Student: The target is a DUF3261 domain-containing protein from Alloalcanivorax, and the binder is a 71-residue minibinder. These are the two starting chains.
Target sequence: MPHRPLFLIALLVSLSGCQLWAPPDEGSRLPAPPFGEYREIQRGLEMRVGDDIHAARARFSLTPDSTHIVITNERDELMVEMRYQQKRLQVRRTPRLPPAISADDLIADLQLALWPLERLRAGLTPGWTLAADDEGRILRFNGTTEAQVDYQSDEPSSQPLPVYNARHDYLLILSPADPGA
Starting binder: MSEEALKKLDNILWSLQFMLKEREDYREEREEMIENGEDVEELDKIYIENMKKDMEFFYEEIEEFLEALRQ

A model of the two together, with the target as the first chain:
């Protein structure tokens, strides 16, 4: 067999395809477009990772052009701060946010529970679908469930909103912002 | 300057302010943890990763701003 460098070149070309198969831009989950108005929202938030439960509070500072979310623990210490504007997400993570919670997904998980369907659907990119009915919302990428919200059969506006992130296997439970009841 | 370019410049300014606050918060928290005898290894890993992402983000924002000016 002739010993040629072409054999090595053919092998390297084949391996190049393997390295490029991980598409960093395609299949990325993006936050929904901004809420569209000025609003301040607070919600109690429970983060469940396996058997671990972390109590928190989420503060939303919304403008027509941006989504800003600050999540703090029971001692009012920062867990994560997120800002989405002009299709760019900035995240400030701290050690108080459980490692299993994806800071990159977290803003979109919260929006899945709280945003109007029209806004959520406007933010979908190719491959992403959103199914919604009276029992909840299911976000899929190429048919695979990535996240879901389960509605209970009780009054819709006064109940905890469980959001399951299937990609990272954690559960968020949003409670009403004003516990003044 | 176009409305698009002005919004990109505003986002650059916001990103600078965000990074400055991040650095100050990191310094303050690190000092407090050391005073309490806590290990800062995890804090350092997280904030170094935050700062790396912020610099990549900042570079991209500047490139997008320059592109908007060329239009």
């Amino acid at each position: 067999m002739p010993h040629r460098p072409l054999f090595l070149i053919a092998l390297l070309v084949s391996l190049s395809g393997c390295q490029l198969w991980a598409p960093p831009d395609e299949g990325s989950r993006l936050p929904a477009p901004p809420f569209g108005e000025y609003r301040e929202i607070q919600r109690g938030l429970e983060m469940r990772v396996g058997d671990d439960i972390h109590a928190a509070r989420a503060r939303f500072s919304l403008t027509p052009d941006s989504t800003h979310i600050v999540i703090t623990n029971e001692r009012d210490e920062l867990m994560v701060e997120m800002r989405y504007q002009q299709k760019r997400l900035q995240v400030r993570r701290t050690p108080r946010l459980p490692p299993a919670i994806s800071a990159d997904d977290l803003i979109a998980d919260l929006q899945l529970a709280l945003w109007p369907l029209e806004r959520l659907r406007a933010g979908l990119t190719p491959g992403w679908t959103l199914a919604a009915d009276d029992e909840g919302r299911i976000l899929r990428f190429n048919g695979t469930t990535e996240a879901q919200v389960d509605y209970q059969s009780d009054e819709p506006s006064s109940q905890p909103l469980p959001v399951y992130n299937a990609r990272h296997d954690y559960l968020l439970i949003l409670s009403p912002a004003d516990p003044g009841a | 300057m176009s409305e698009e370019a002005l919004k990109k410049l505003d986002n650059i300014l916001w990103s600078l302010q965000f990074m400055l606050k991040e650095r100050e918060d990191y310094r303050e928290e690190r000092e407090e943890m050391i005073e309490n005898g806590e290990d800062v290894e995890e804090l350092d890993k997280i904030y170094i990763e935050n700062m790396k992402k912020d610099m990549e983000f900042f570079y991209e924002e500047i490139e997008e701003f320059l592109e908007a000016l060329r239009q």
How does this design sit on the target?

Tutor: It lays two helices across a strongly basic surface. The target offers strand residues from Glu81 to Arg93, then a loop running through Pro95 and Arg96. On helix 1, the binder's Asp25 and Glu29 form salt bridges with the target's Arg92 and Arg96, Phe18 packs on Glu81 and Arg92, and Lys7 pairs with Asp65. On helix 2, Leu43 and Ile46 cover the stretch around Pro95, Phe57 rests on Arg88 and Gln90, and Glu60 and Glu64 both pair with Arg88. Keep in mind that the structures are models, and that whether each mutation helps or hurts binding is also a computed verdict, not a measurement.

Student: Start with the charged residues on helix 1. What does K7R + D25N do?

Tutor: The pair is predicted to bind worse, so the starting design remains the current lead. Lys7 bridges the target's Asp65 near one end of helix 1, and Asp25 bridges Arg92 further along. With both changed, the model no longer places the binder reliably, so no new contacts can be read. Asparagine is neutral, so losing the charge opposite Arg92 may be part of the problem, but the two mutations are not separated here.

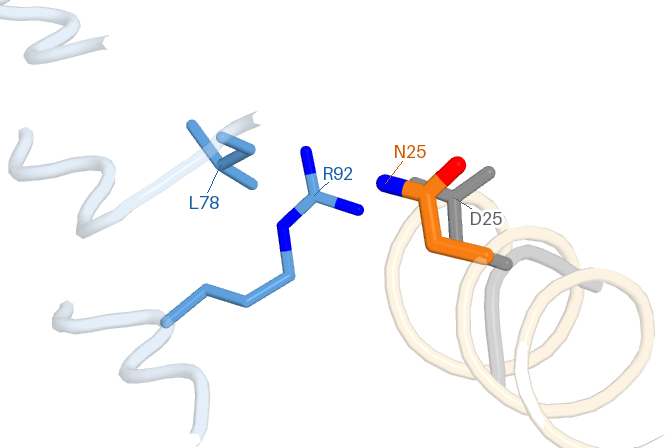
Close-up of D25N with the target's Leu78 and Arg92, the variant laid onto the earlier pose; the old side chain is gray, the new one orange and the target's residues blue. Only one of the repeated predictions is pictured each time, with dashes for its possible hydrogen bonds; the discussion ignores those that don't recur across predictions.

Student: What about reversing the charge at position 7, with a subtle swap on helix 2: K7E + L66I?

Tutor: A predicted loss again, and the current lead stands. Lys7 is the residue that pairs with the target's Asp65, whereas Leu66 has no steady contact with the target. The variant's placement is too uncertain to show what replaces the bridge. A glutamate would bring negative charge towards a negative aspartate, which probably hurts, though L66I could also contribute.

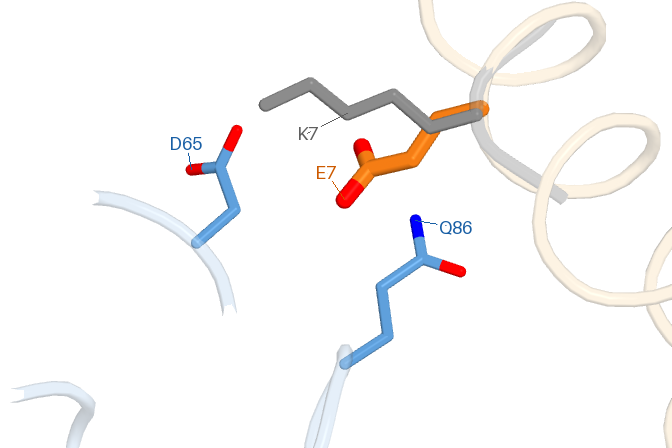
Close-up of K7E beside the target's Asp65 and Gln86, with the variant laid onto the earlier pose.

Student: Phe57 lies on Arg88 and Gln90. Would a larger aromatic, F57W, cover them better?

Tutor: F57W is predicted to be deleterious, and it is not carried forward. Phenylalanine's ring packs on both target residues from helix 2. Tryptophan is also aromatic, but with it the modelled complex loses its well-defined arrangement. The extra bulk may be more than this spot accommodates; that is an inference from size alone.

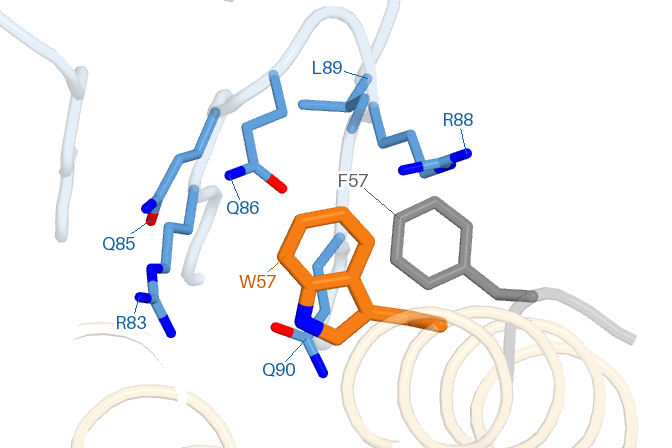
Close-up of F57W among the target's Arg83, Gln85, Gln86, Arg88, Leu89 and Gln90.

Student: Back to position 7, this time alone. How does K7Y fare?

Tutor: It is expected to reduce affinity, so lysine stays. Tyrosine can pack and hydrogen-bond, but it carries no positive charge to pair with the target's Asp65. Losing that pairing is a plausible cause, although the variant's uncertain placement leaves no contacts to confirm it.

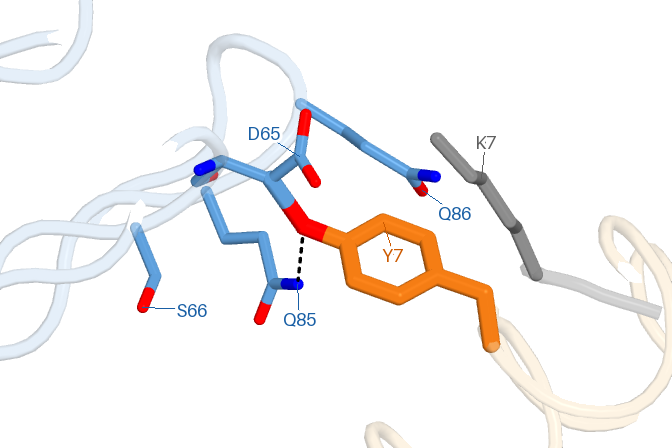
Close-up of K7Y near the target's Asp65, Ser66, Gln85 and Gln86.

Student: Glu29 bridges Arg96 in the target's loop. Could an aromatic do the job there, as in E29Y?

Tutor: The prediction is worse binding, and the current lead is unchanged. Glutamate meets the positively charged Arg96 with a negative charge; tyrosine is neutral at ordinary pH. The likely cost is that salt bridge, but the model gives no dependable view of what Tyr29 does instead.

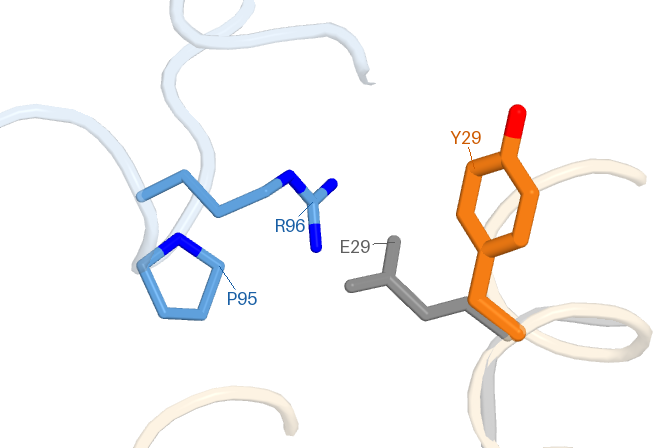
Close-up of E29Y with the target's Pro95 and Arg96, the variant laid onto the earlier pose.

Student: On helix 2, Leu43 packs on Pro95. What happens with L43Y?

Tutor: L43Y is predicted to be neutral, and the current lead keeps its leucine. Leu43 packs on the target's Pro95, and so does Tyr43. Both side chains offer a sizeable surface to the proline, which probably explains why the swap makes so little difference.

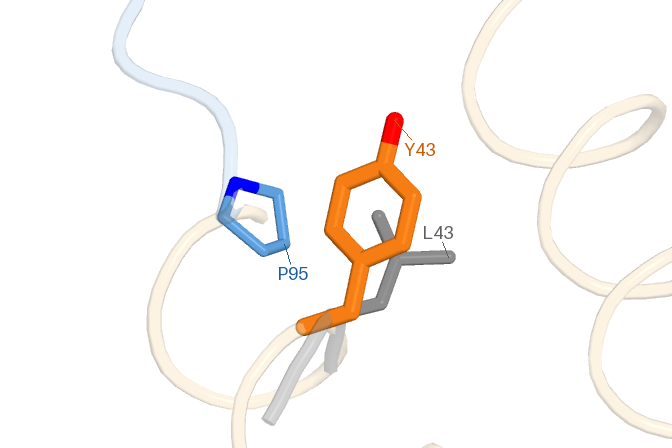
Close-up of L43Y against the target's Pro95.

Student: Now two mutations at once, one on each helix: S15T + K53R?

Tutor: Together they are predicted to bind better and become the current lead. On helix 1, Ser15 hydrogen-bonds to the target's Gln90, while Thr15 makes only marginal contact with it. On helix 2, Lys53 has no steady partner, but Arg53 packs on Val91 and forms a salt bridge with Asp104. The binder's Asn50 also gains packing on Arg93. The new contacts at position 53 are the likelier source of the gain, but the mutations are not tested apart.

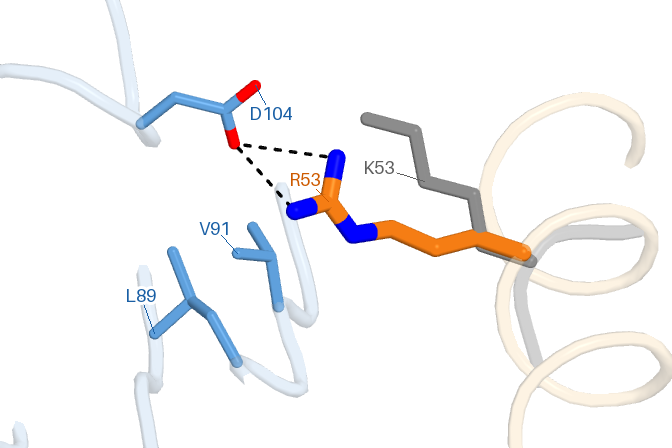
Close-up of K53R with the target's Leu89, Val91 and Asp104, the old binder laid onto the new pose.

Student: Asp25 was changed earlier only alongside Lys7. What does D25H do by itself?

Tutor: It brings a large predicted loss, so aspartate is retained. Asp25 forms a salt bridge with the target's Arg92. Histidine has no negative charge and can even become positive, a poor match for an arginine. That is the probable reason, though the histidine variant yields no trustworthy arrangement to inspect.

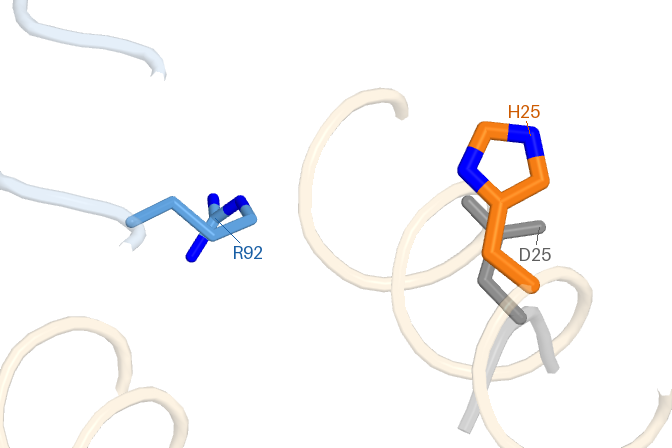
Close-up of D25H facing the target's Arg92.

Student: Glu22 also lies against Arg92. Is there anything to gain from shortening it, with E22D?

Tutor: Yes, E22D is predicted to be beneficial, and it joins the current lead. The residue packs on the target's Arg92 before and after, with its negative charge intact. Elsewhere, the binder's Lys21 now packs on Arg92 and Arg53 adds packing on Gln90. These shifts accompany the gain, but the contacts don't show clearly why the shorter acid is favored.

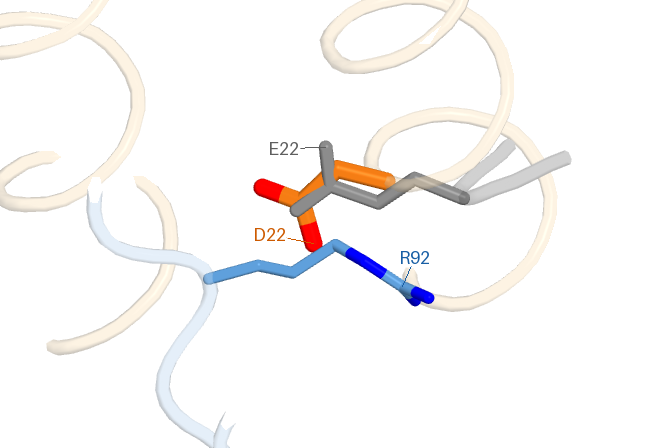
Close-up of E22D at the target's Arg92.

Student: Ile62 has no steady contact with the target. Could I62R find one?

Tutor: The mutation makes no real difference to predicted binding, and it is not adopted. Arg62 finds no steady target contact either. Around it the picture is mixed: the binder's Asp10 and Glu61 gain salt bridges with Arg83 and Arg88, and Thr15 hydrogen-bonds to Gln90, but Arg53 loses its packing on Gln90. Why these changes add up to no gain is not evident from the contacts.

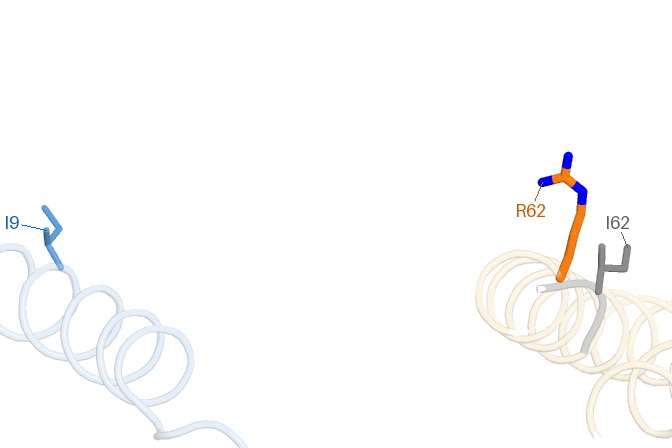
Close-up of I62R with the target's Ile9.

Student: What if the side chains at two helix 2 positions are cut down together, L43S + I62G?

Tutor: This design is predicted to bind far worse, and it is set aside. Leu43 packs on the target's Pro95, while Ile62 touches nothing steadily. Serine is small and polar, so it probably covers the proline poorly. Glycine tends to destabilize helices, however, so the loss can't be pinned on either mutation.

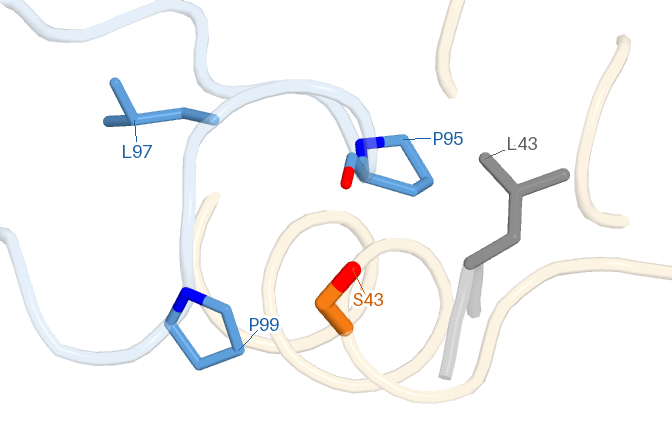
Close-up of L43S near the target's Pro95, Leu97 and Pro99, with the variant laid onto the earlier pose.

Student: Arg53 is now in the current lead. What if it becomes greasy, with R53I?

Tutor: Affinity is expected to fall sharply, so Arg53 stays. In the current lead it packs on the target's Gln90 and Val91, hydrogen-bonds to the backbone of Leu89 and forms a salt bridge with Asp104. Isoleucine could still pack, but it has neither the charge nor the polar group for the other two roles. Their loss is a reasonable explanation, even though the variant's own position can't be modelled with confidence.

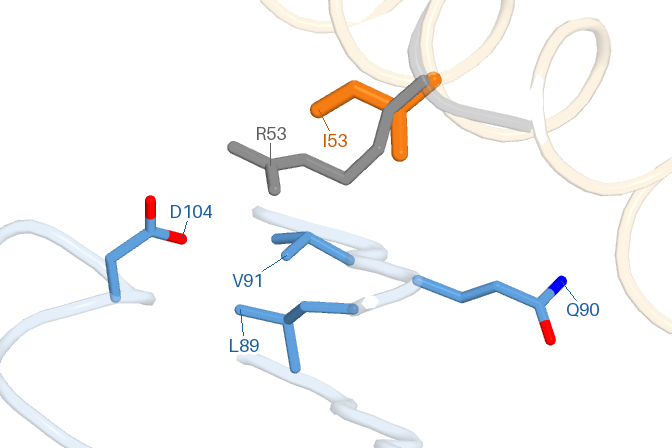
Close-up of R53I with the target's Leu89, Gln90, Val91 and Asp104, the variant laid onto the earlier pose.

Student: Ile46 spans Arg93, Thr94 and Pro95. Does I46T keep that contact?

Tutor: Not well: I46T is predicted to be deleterious, and isoleucine remains. Thr46 only grazes the three target residues that Ile46 packs on. The binder does gain a salt bridge from Asp22 to Arg92 and packing from Glu42 on Pro95, while Lys21 and Arg53 lose packing on Arg92 and Gln90. The smaller, more polar threonine probably gives up too much packing.

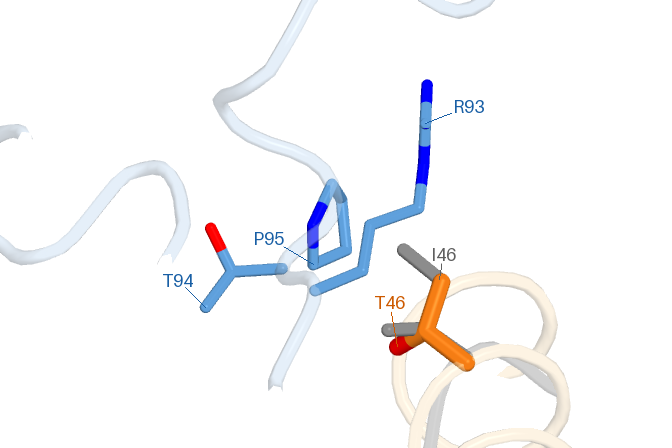
Close-up of I46T at the target's Arg93, Thr94 and Pro95, with the old binder laid onto the new pose.

Student: Then go larger at 46 and smaller at 57: I46Y + F57V?

Tutor: The pair gives a large predicted gain and becomes the current lead. Tyr46 packs on the target's Arg93, Thr94 and Pro95, just as Ile46 does. Val57 keeps Arg88 and Gln90 but drops Leu89. Thr15 and Asp54 now hydrogen-bond to Gln90, and Glu42 packs on Pro95, while Asn50 loses its packing on Arg93. Tyrosine's broader surface may help, but the credit can't be divided between the two mutations.

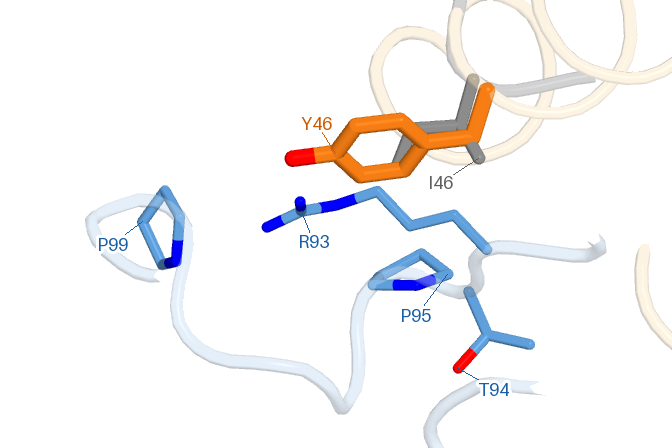
Close-up of I46Y with the target's Arg93, Thr94, Pro95 and Pro99.

Student: Asp54 now reaches Gln90. What does neutralizing it with D54N do?

Tutor: D54N is predicted to enhance affinity, and it enters the current lead. Asp54's hydrogen bond to the target's Gln90 gives way to one from Asn54 to the backbone of Val91, and Asn50 again packs on Arg93. Asparagine keeps the ability to hydrogen-bond without the charge, which seems to suit this spot.

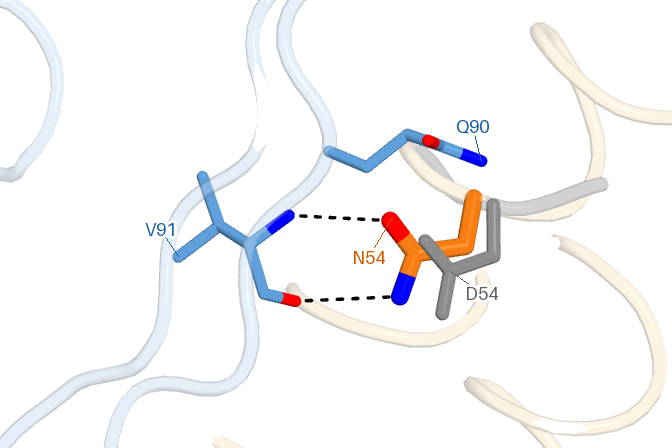
Close-up of D54N with the target's Gln90 and Val91.

Student: So which design comes out on top?

Tutor: The one carrying S15T, E22D, I46Y, K53R, D54N and F57V. It is predicted to bind far better than the starting design, and its modelled interface is well defined.
Final binder: MSEEALKKLDNILWTLQFMLKDREDYREEREEMIENGEDVEELDKYYIENMKRNMEVFYEEIEEFLEALRQ

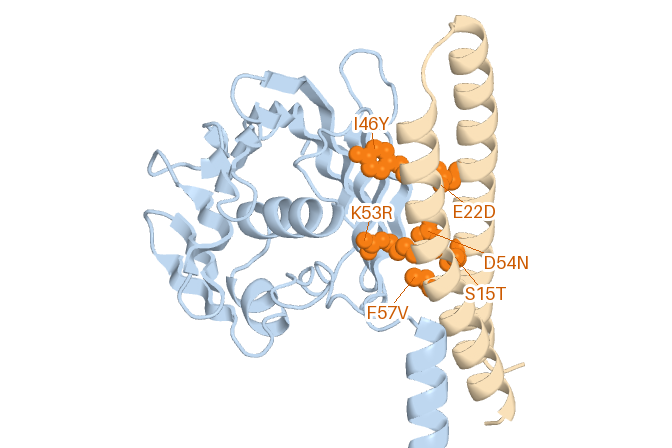
The whole final complex, with the target in pale blue, the binder in pale orange and the side chains that differ from the start as orange spheres.

Student: What does this target want from a binder, then?

Tutor: Above all, the predictions favor acids facing its arginines. Keep Asp25 for Arg92 and Glu29 for Arg96; the neutral or basic replacements tried there all lose, though D25N is tested only with K7R. Asp22 also suits Arg92, while Glu60 and Glu64, never varied, pair with Arg88.

Near Pro95, position 46 wants a side chain with real packing surface: threonine is too little, and tyrosine does well alongside F57V. Position 43 accepts leucine or tyrosine; serine looks risky, though it is tried only with I62G. At 57, avoid tryptophan; valine works in company with Tyr46.

Position 53 favors arginine, which can pack on Val91 and pair with Asp104, and isoleucine is a poor substitute. Asparagine is preferred to aspartate at 54.

Lys7 is less clear-cut. Every replacement tried from the starting design loses, yet its bridge to Asp65 is absent from the final interface, so keeping lysine is the cautious choice rather than a proven need. And an added charge needs a partner: Arg62 finds none and brings no predicted gain.